# Tuning a nanobody against ribosomal protein uS8

The target was bacterial uS8, an RNA-binding protein of the small ribosomal subunit.

Target sequence: MSVTDPIADLLTRIRNAYGAMHSTVTVSPSRMREALLHILDEEGYISGFSKDGDNIVVDLKYHENKAVVAGLKRVSKPGRRIYVGVKSIPSVQNGLGICILSTSRGILEGKKAAEIGVGGELLCEIW

The binder was a nanobody (VHH) of 117 residues.

Starting sequence: QVQLQESGGGLVQPGGSLRLSCAASGFTFSLSGMRWYRQAPGEEREFVAFIRWDGSRTNYADSVKGRFTISRDNGKNTLYLQMNSLKPEDTAVYFCVAIDLGHTASWGQGTQVTVSS

The two are predicted to dock like this:
Amino acid sequence: MSVTDPIADLLTRIRNAYGAMHSTVTVSPSRMREALLHILDEEGYISGFSKDGDNIVVDLKYHENKAVVAGLKRVSKPGRRIYVGVKSIPSVQNGLGICILSTSRGILEGKKAAEIGVGGELLCEIW
Amino acid sequence: QVQLQESGGGLVQPGGSLRLSCAASGFTFSLSGMRWYRQAPGEEREFVAFIRWDGSRTNYADSVKGRFTISRDNGKNTLYLQMNSLKPEDTAVYFCVAIDLGHTASWGQGTQVTVSS
Repeated sequence: MSVTDPIADLLTRIRNAYGAMHSTVTVSPSRMREALLHILDEEGYISGFSKDGDNIVVDLKYHENKAVVAGLKRVSKPGRRIYVGVKSIPSVQNGLGICILSTSRGILEGKKAAEIGVGGELLCEIW
Repeated sequence: QVQLQESGGGLVQPGGSLRLSCAASGFTFSLSGMRWYRQAPGEEREFVAFIRWDGSRTNYADSVKGRFTISRDNGKNTLYLQMNSLKPEDTAVYFCVAIDLGHTASWGQGTQVTVSS
């Protein structure tokens, strides 16, 4: 049985693990989850992730005993999808955060999507 | 198709330096995050360094921090690894790795670095 919103599930697991000051969080693999994790890793919001058996272990990142991630927001939901054009890609936290889009060119961080010249479904925001 | 060609490996004394290069083609290098990995004989591949597509952020394995510097020249489609203060433990095959927009890794053939004790 798969979760109804795998993106929301991933964000919730990460949020809860940070709130508990855990060093890692375990999530189920999927193409969507791995794409999001790759972006979080490249943007410096996690310390990495790896496969461990049938699961993915995400290494959470802290600076001076404070979570690097201040917030996570699920924007587009299965029952209420949100789409943005290139010019409408948001600047999260005045440029201090990121957004992640599903585009015709794949799952992309917002600034990369703008550089390519594509918009898409606004999946989430992280700051 | 994606092509990654590493160069600059060789034999070096402990405390020495090497600069690795990776020539990239067959994809949009300037939009790809790039990585170096290494593999010592009988061991699994180990993360070494990462650099963001625009060069604005880097990350390093704890074992190489302060000694290795990753950089890129998007005008030449080339990734670099400057390795200073080399130790015998750095002996490995070093791989250039690109993650495409579909989140699929492409690996180079590797270049051998040997630090003689």

The site on uS8 spanned a helix carrying A35, H38, I39 and the acidic run D41, E42 and E43, a strand from I107 to E109, a second helix bearing K111, K112, E115 and I116, and neighboring loops. Numbering is sequential along each chain and follows no antibody scheme.

All structures and binding outcomes here were computed, with no measurements behind them. Each design was built on and compared with the working design, the best found so far.

## G33A

Binder G33, in CDR1, only grazed target E42. The prediction for G33A against uS8 was unfavorable. No reliable binding pose emerged, so the cost of the added methyl group went unexplained.

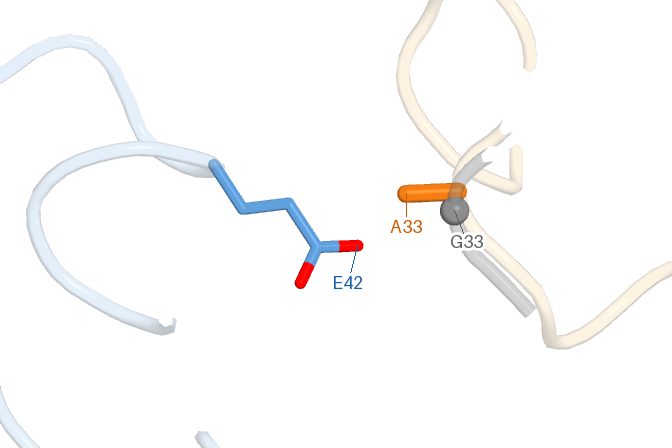
G33A beside target E42, with the old side chain in gray, the new in orange and target residues in blue. These views use one predicted model apiece and draw its polar contacts as dashes; only those that persist from model to model count as bonds in the text.

## L31I/F50Q/R57M/L101F

Binder L31 lay against target E115 and I116, F50 against E42, and L101 against I116, while R57 hydrogen-bonded to the E42 backbone. These four replacements undermined the predicted interaction. The variant could not be placed confidently, and no single replacement could be blamed.

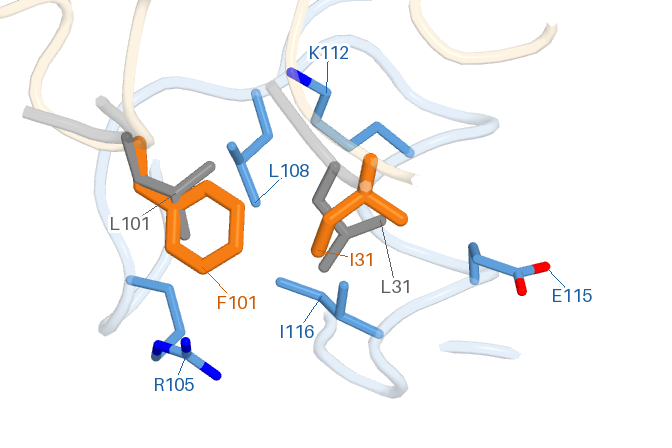
L101F and L31I with target R105, L108, K112, E115 and I116.

## L31W

Besides touching target E115 and I116, binder L31 in CDR1 made a backbone hydrogen bond to K112. With L31W, predicted binding came out weaker than for the working design. The pose was uncertain, though the large indole ring may have fitted poorly where leucine had sat.

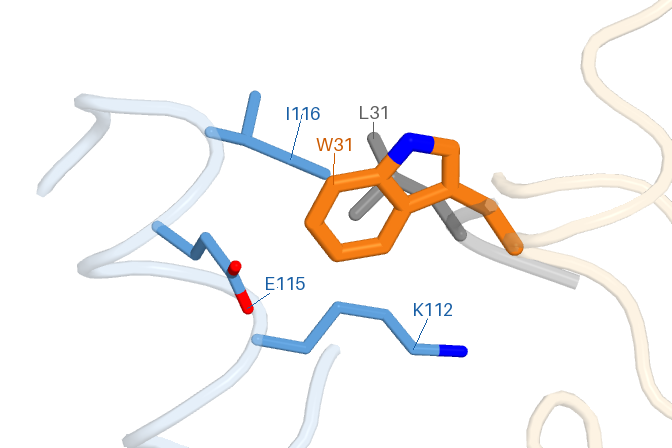
L31W with target K112, E115 and I116.

## L31V/G33R/F50G/R52I

Binder L31 met the target's second helix, G33 and F50 bordered E42, and R52 in CDR2 formed salt bridges with E43 and E109. The variant was predicted to bind worse and had no dependable pose. Isoleucine cannot form salt bridges, a plausible cost that could not be separated from the other changes.

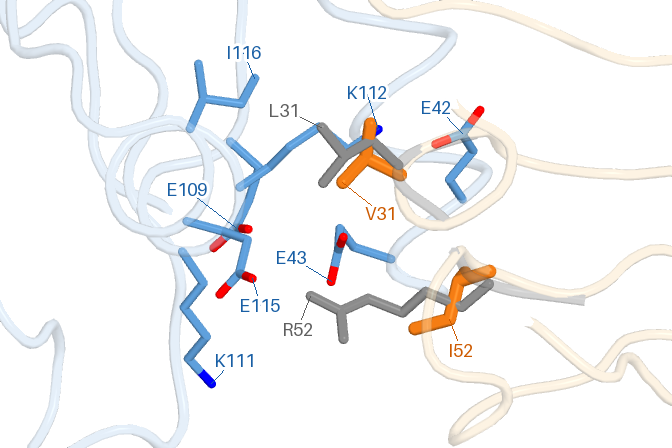
R52I and L31V laid onto the earlier design's pose, near target E43, E109, K112 and I116.

## L31Q

This replacement put a polar amide where binder L31 had rested on target E115 and I116. The computed verdict was unfavorable. New contacts could not be assigned, but together with L31W the result suggested a preference for a medium-sized nonpolar side chain.

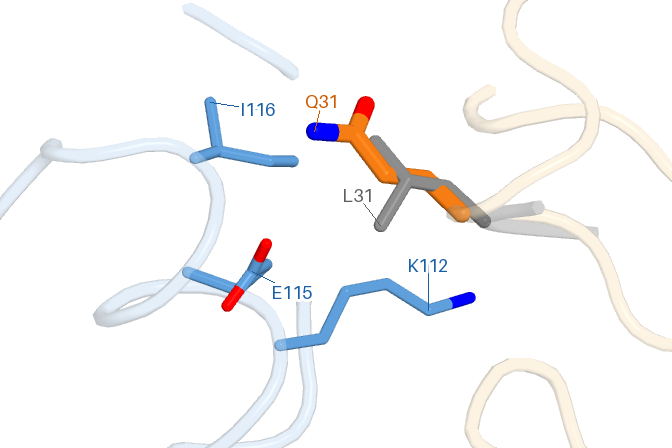
L31Q with target K112, E115 and I116.

## L101N

Binder L101, in CDR3, made a nonpolar contact with target I116. L101N reduced modelled engagement relative to the working design. No trustworthy pose was found, but the shorter, polar asparagine was probably a poor partner for this hydrophobic surface.

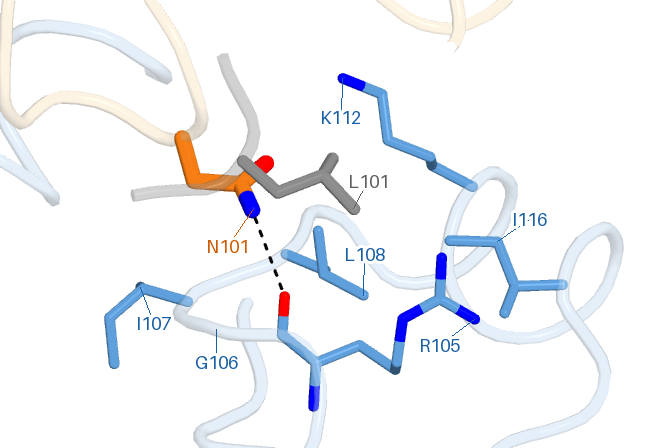
L101N near target R105, L108, K112 and I116.

## T28E

Binder T28, in CDR1, had no consistent contact with the target. For T28E the prediction was favorable, and this became the working design. E28 formed a salt bridge with R105 in a target loop. Glutamate's extra reach and negative charge likely added an anchor that threonine could not supply.

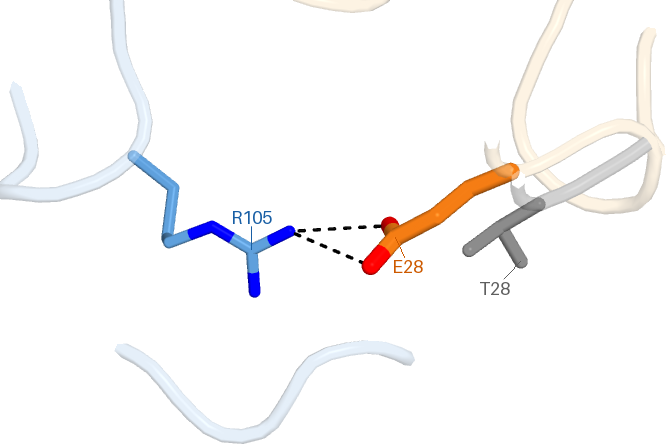
T28E with target R105.

## H103N

Binder H103, in CDR3, nestled against target A35, H38 and I39 and hydrogen-bonded to the I107 backbone. Replacing it with asparagine weakened the modelled interaction. N103 kept only the H38 contact, suggesting that it was too small to span helix and strand.

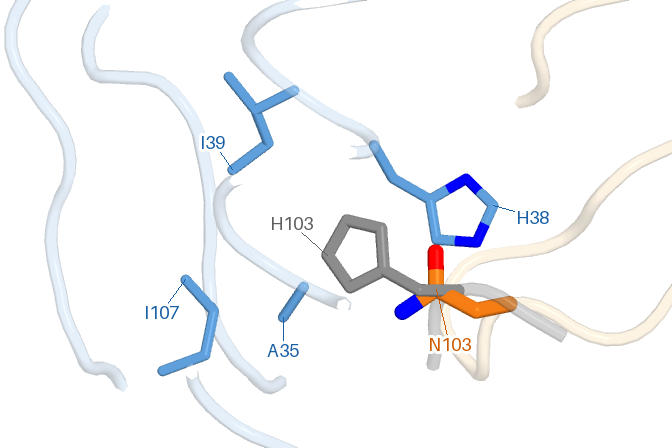
H103N with target A35, H38, I39 and I107.

## L31S/G33Y/R52Y/R57M

Binder L31 touched target K112 and I116, G33 grazed E42, R52 paired with E43 and E109, and R57 hydrogen-bonded to the D41 and E42 backbones. With these replacements, predicted binding came out far weaker, without a credible pose. Removing two arginines from an acidic surface may have contributed, as may the added bulk at position 33.

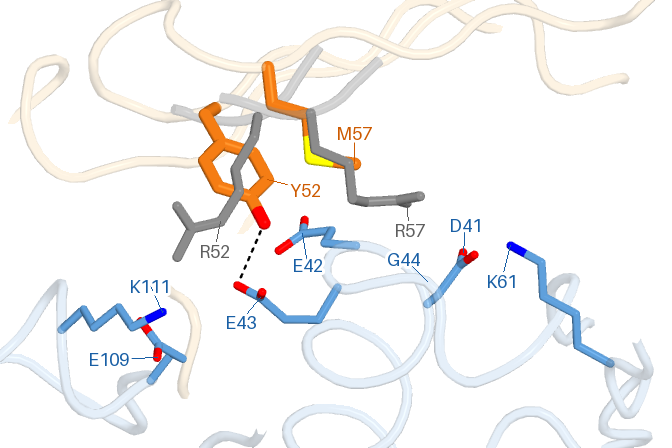
R52Y and R57M near target D41, E42, E43, K61 and E109.

## L31H/R52Y/G102Y/H103N

Binder L31 contacted the target's second helix, R52 its E43 and E109, and H103 the patch around H38, while G102 had no steady partner. The variant was predicted to bind far worse and could not be positioned reliably. H103N had already been unfavorable alone, and tyrosine could not replace the charge of R52, but their shares were unknown.

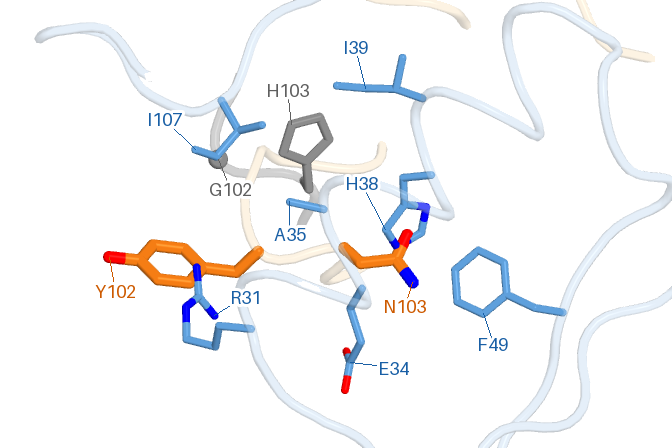
H103N and G102Y laid onto the earlier design's pose, near target A35, H38, I39 and I107.

## H103Y

Binder H103 linked target A35, H38 and I39 with the I107 backbone. For H103Y, the computed verdict was strongly favorable, and it joined T28E in the working design.

Y103 retained all those contacts, including the hydrogen bond, and also packed against I107. Nearby, binder I99 gained contact with target H38, while L101 left I116. The larger aromatic ring probably filled the space between helix and strand better while still offering a hydrogen-bonding group. That reading matched the predicted order of asparagine, histidine and tyrosine, from weakest to strongest.

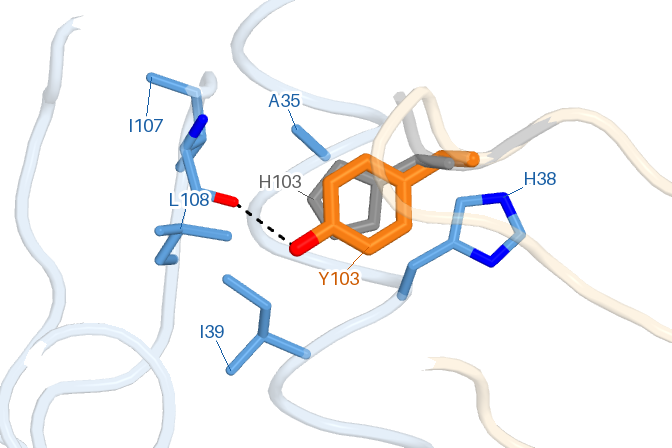
H103Y with target A35, H38, I39, I107 and L108.

## I99V

Binder I99, in CDR3, now leaned on target H38. I99V left predicted engagement comparable and was not kept. The shorter valine only brushed H38 and E42, so close packing here seemed to contribute little.

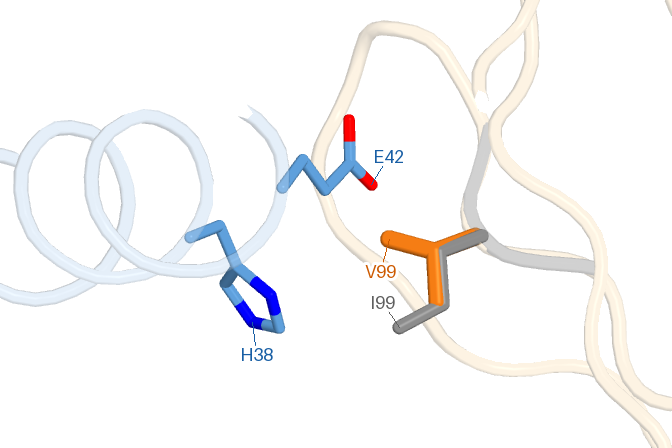
I99V with target H38 and E42.

## G102Y

Binder G102, in CDR3, lacked a lasting target contact. G102Y drew an unfavorable prediction. The tyrosine scarcely reached target R105, while binder L101 regained I116 and I99 lost H38. These shifts hinted that glycine allowed a loop shape that tyrosine disturbed.

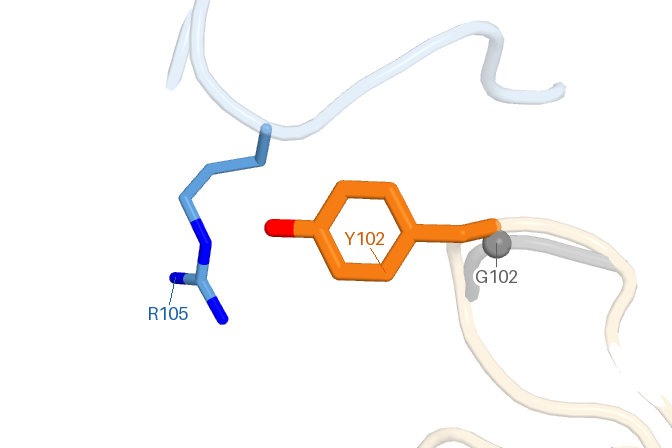
G102Y with target R105.

## L101I

In the working design, binder L101 rested on target K112. L101I left predicted binding essentially undisturbed and was not adopted here. I101 lay against L108 instead, apparently trading one packing contact for another of similar value.

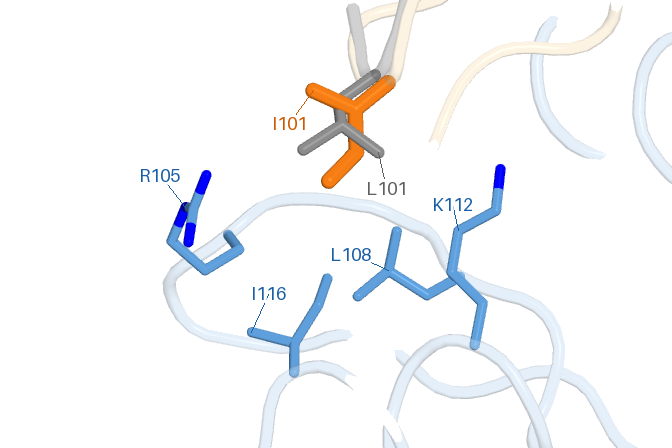
L101I with target R105, L108, K112 and I116.

## G33A/F50V/R57T/I99V

Binder G33 and F50 bordered target E42, R57 held the E42 backbone and touched E43, and I99 met H38. With these replacements, predicted binding came out far weaker.

A33 packed against E42 and V99 against H38, but V50 merely skimmed D41, as T57 did E43. Binder R35 also lost its salt bridge to E42. Shortening both CDR2 side chains plausibly loosened the hold on the acidic helix, although neither replacement was tested alone.

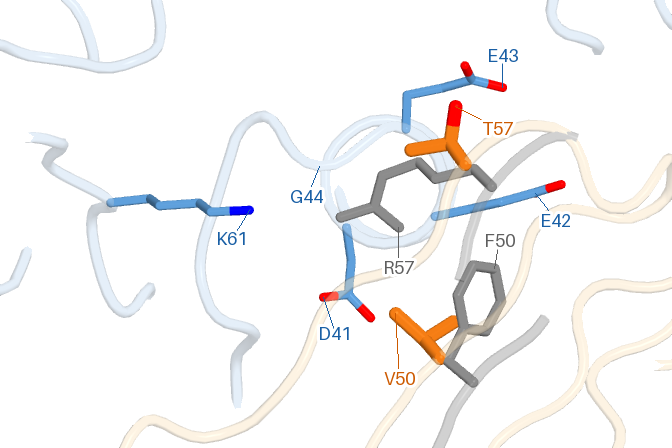
R57T and F50V with target D41, E42, E43, G44 and K61.

## G33A/I99T/L101I/A105E

Binder G33 grazed target E42, I99 touched H38, L101 touched K112, and A105 in CDR3 had no regular partner. This variant was predicted to bind better, and all four replacements entered the working design.

A33 settled against E42 and I101 against L108. T99 lightly touched H38 and E42, and E105 made no steady contact. Binder R35 lost its salt bridge to E42, and Y103 its packing on I107. The contacts did not clearly explain the gain. G33A alone had been unfavorable in the starting design and L101I alone neutral, so a replacement's value may have depended on its neighbors.

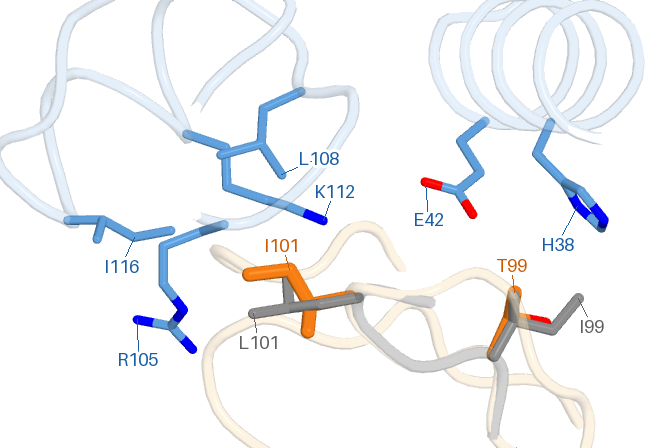
L101I and I99T near target H38, E42, L108 and K112.

## R57K

Binder R57 hydrogen-bonded to the target's E42 backbone and lay on E43, close to the like charge of K61. The computed verdict on R57K was neutral, and arginine stayed. K57 made only glancing contact with E42 and E43, suggesting that the hydrogen bond was dispensable, at least while a positive charge remained.

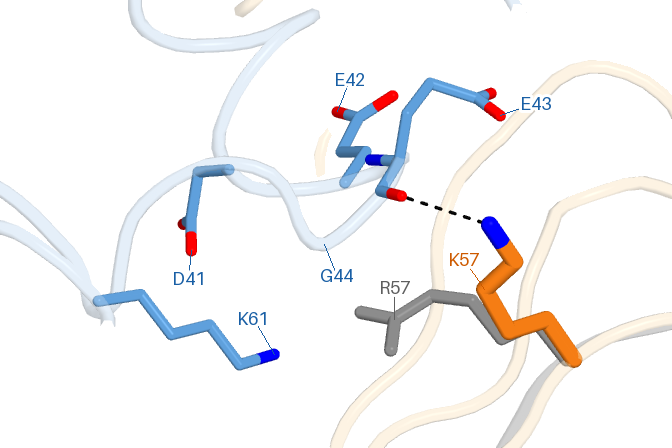
R57K with target D41, E42, E43, G44 and K61.

## The resulting design

The best design carried T28E/G33A/I99T/L101I/H103Y/A105E. It was predicted to bind far better than the start, with a confidently modelled interface.

Final sequence: QVQLQESGGGLVQPGGSLRLSCAASGFEFSLSAMRWYRQAPGEEREFVAFIRWDGSRTNYADSVKGRFTISRDNGKNTLYLQMNSLKPEDTAVYFCVATDIGYTESWGQGTQVTVSS

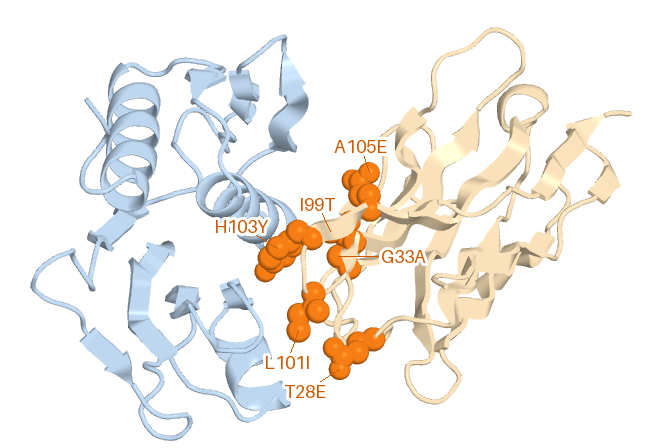
The final complex, with uS8 in pale blue, the binder in pale orange and side chains that differ from the start as orange spheres.

## What uS8 wants from a binder

The predictions most clearly favored two binder features: tyrosine at 103, covering target A35, H38 and I39 while hydrogen-bonding to the I107 backbone, and glutamate at 28, pairing with target R105.

They also favored positive charge facing the acidic patch. In the final model, binder R35 paired with target D41 and R52 with E43 and E109, while position 57 accepted arginine or lysine. Nonpolar and aromatic side chains completed the interface: binder L31 on target I116, I101 on L108, F50 and a small A33 on E42, and the unchanged W53 on K111, K112 and E115.

The predictions disfavored tryptophan or glutamine at binder position 31, asparagine at 101 or 103, and tyrosine in place of G102. Designs that lost F50 or the charge at 52 or 57, or put a bulky residue at 33, also fared worse, although those changes were only tried in combination.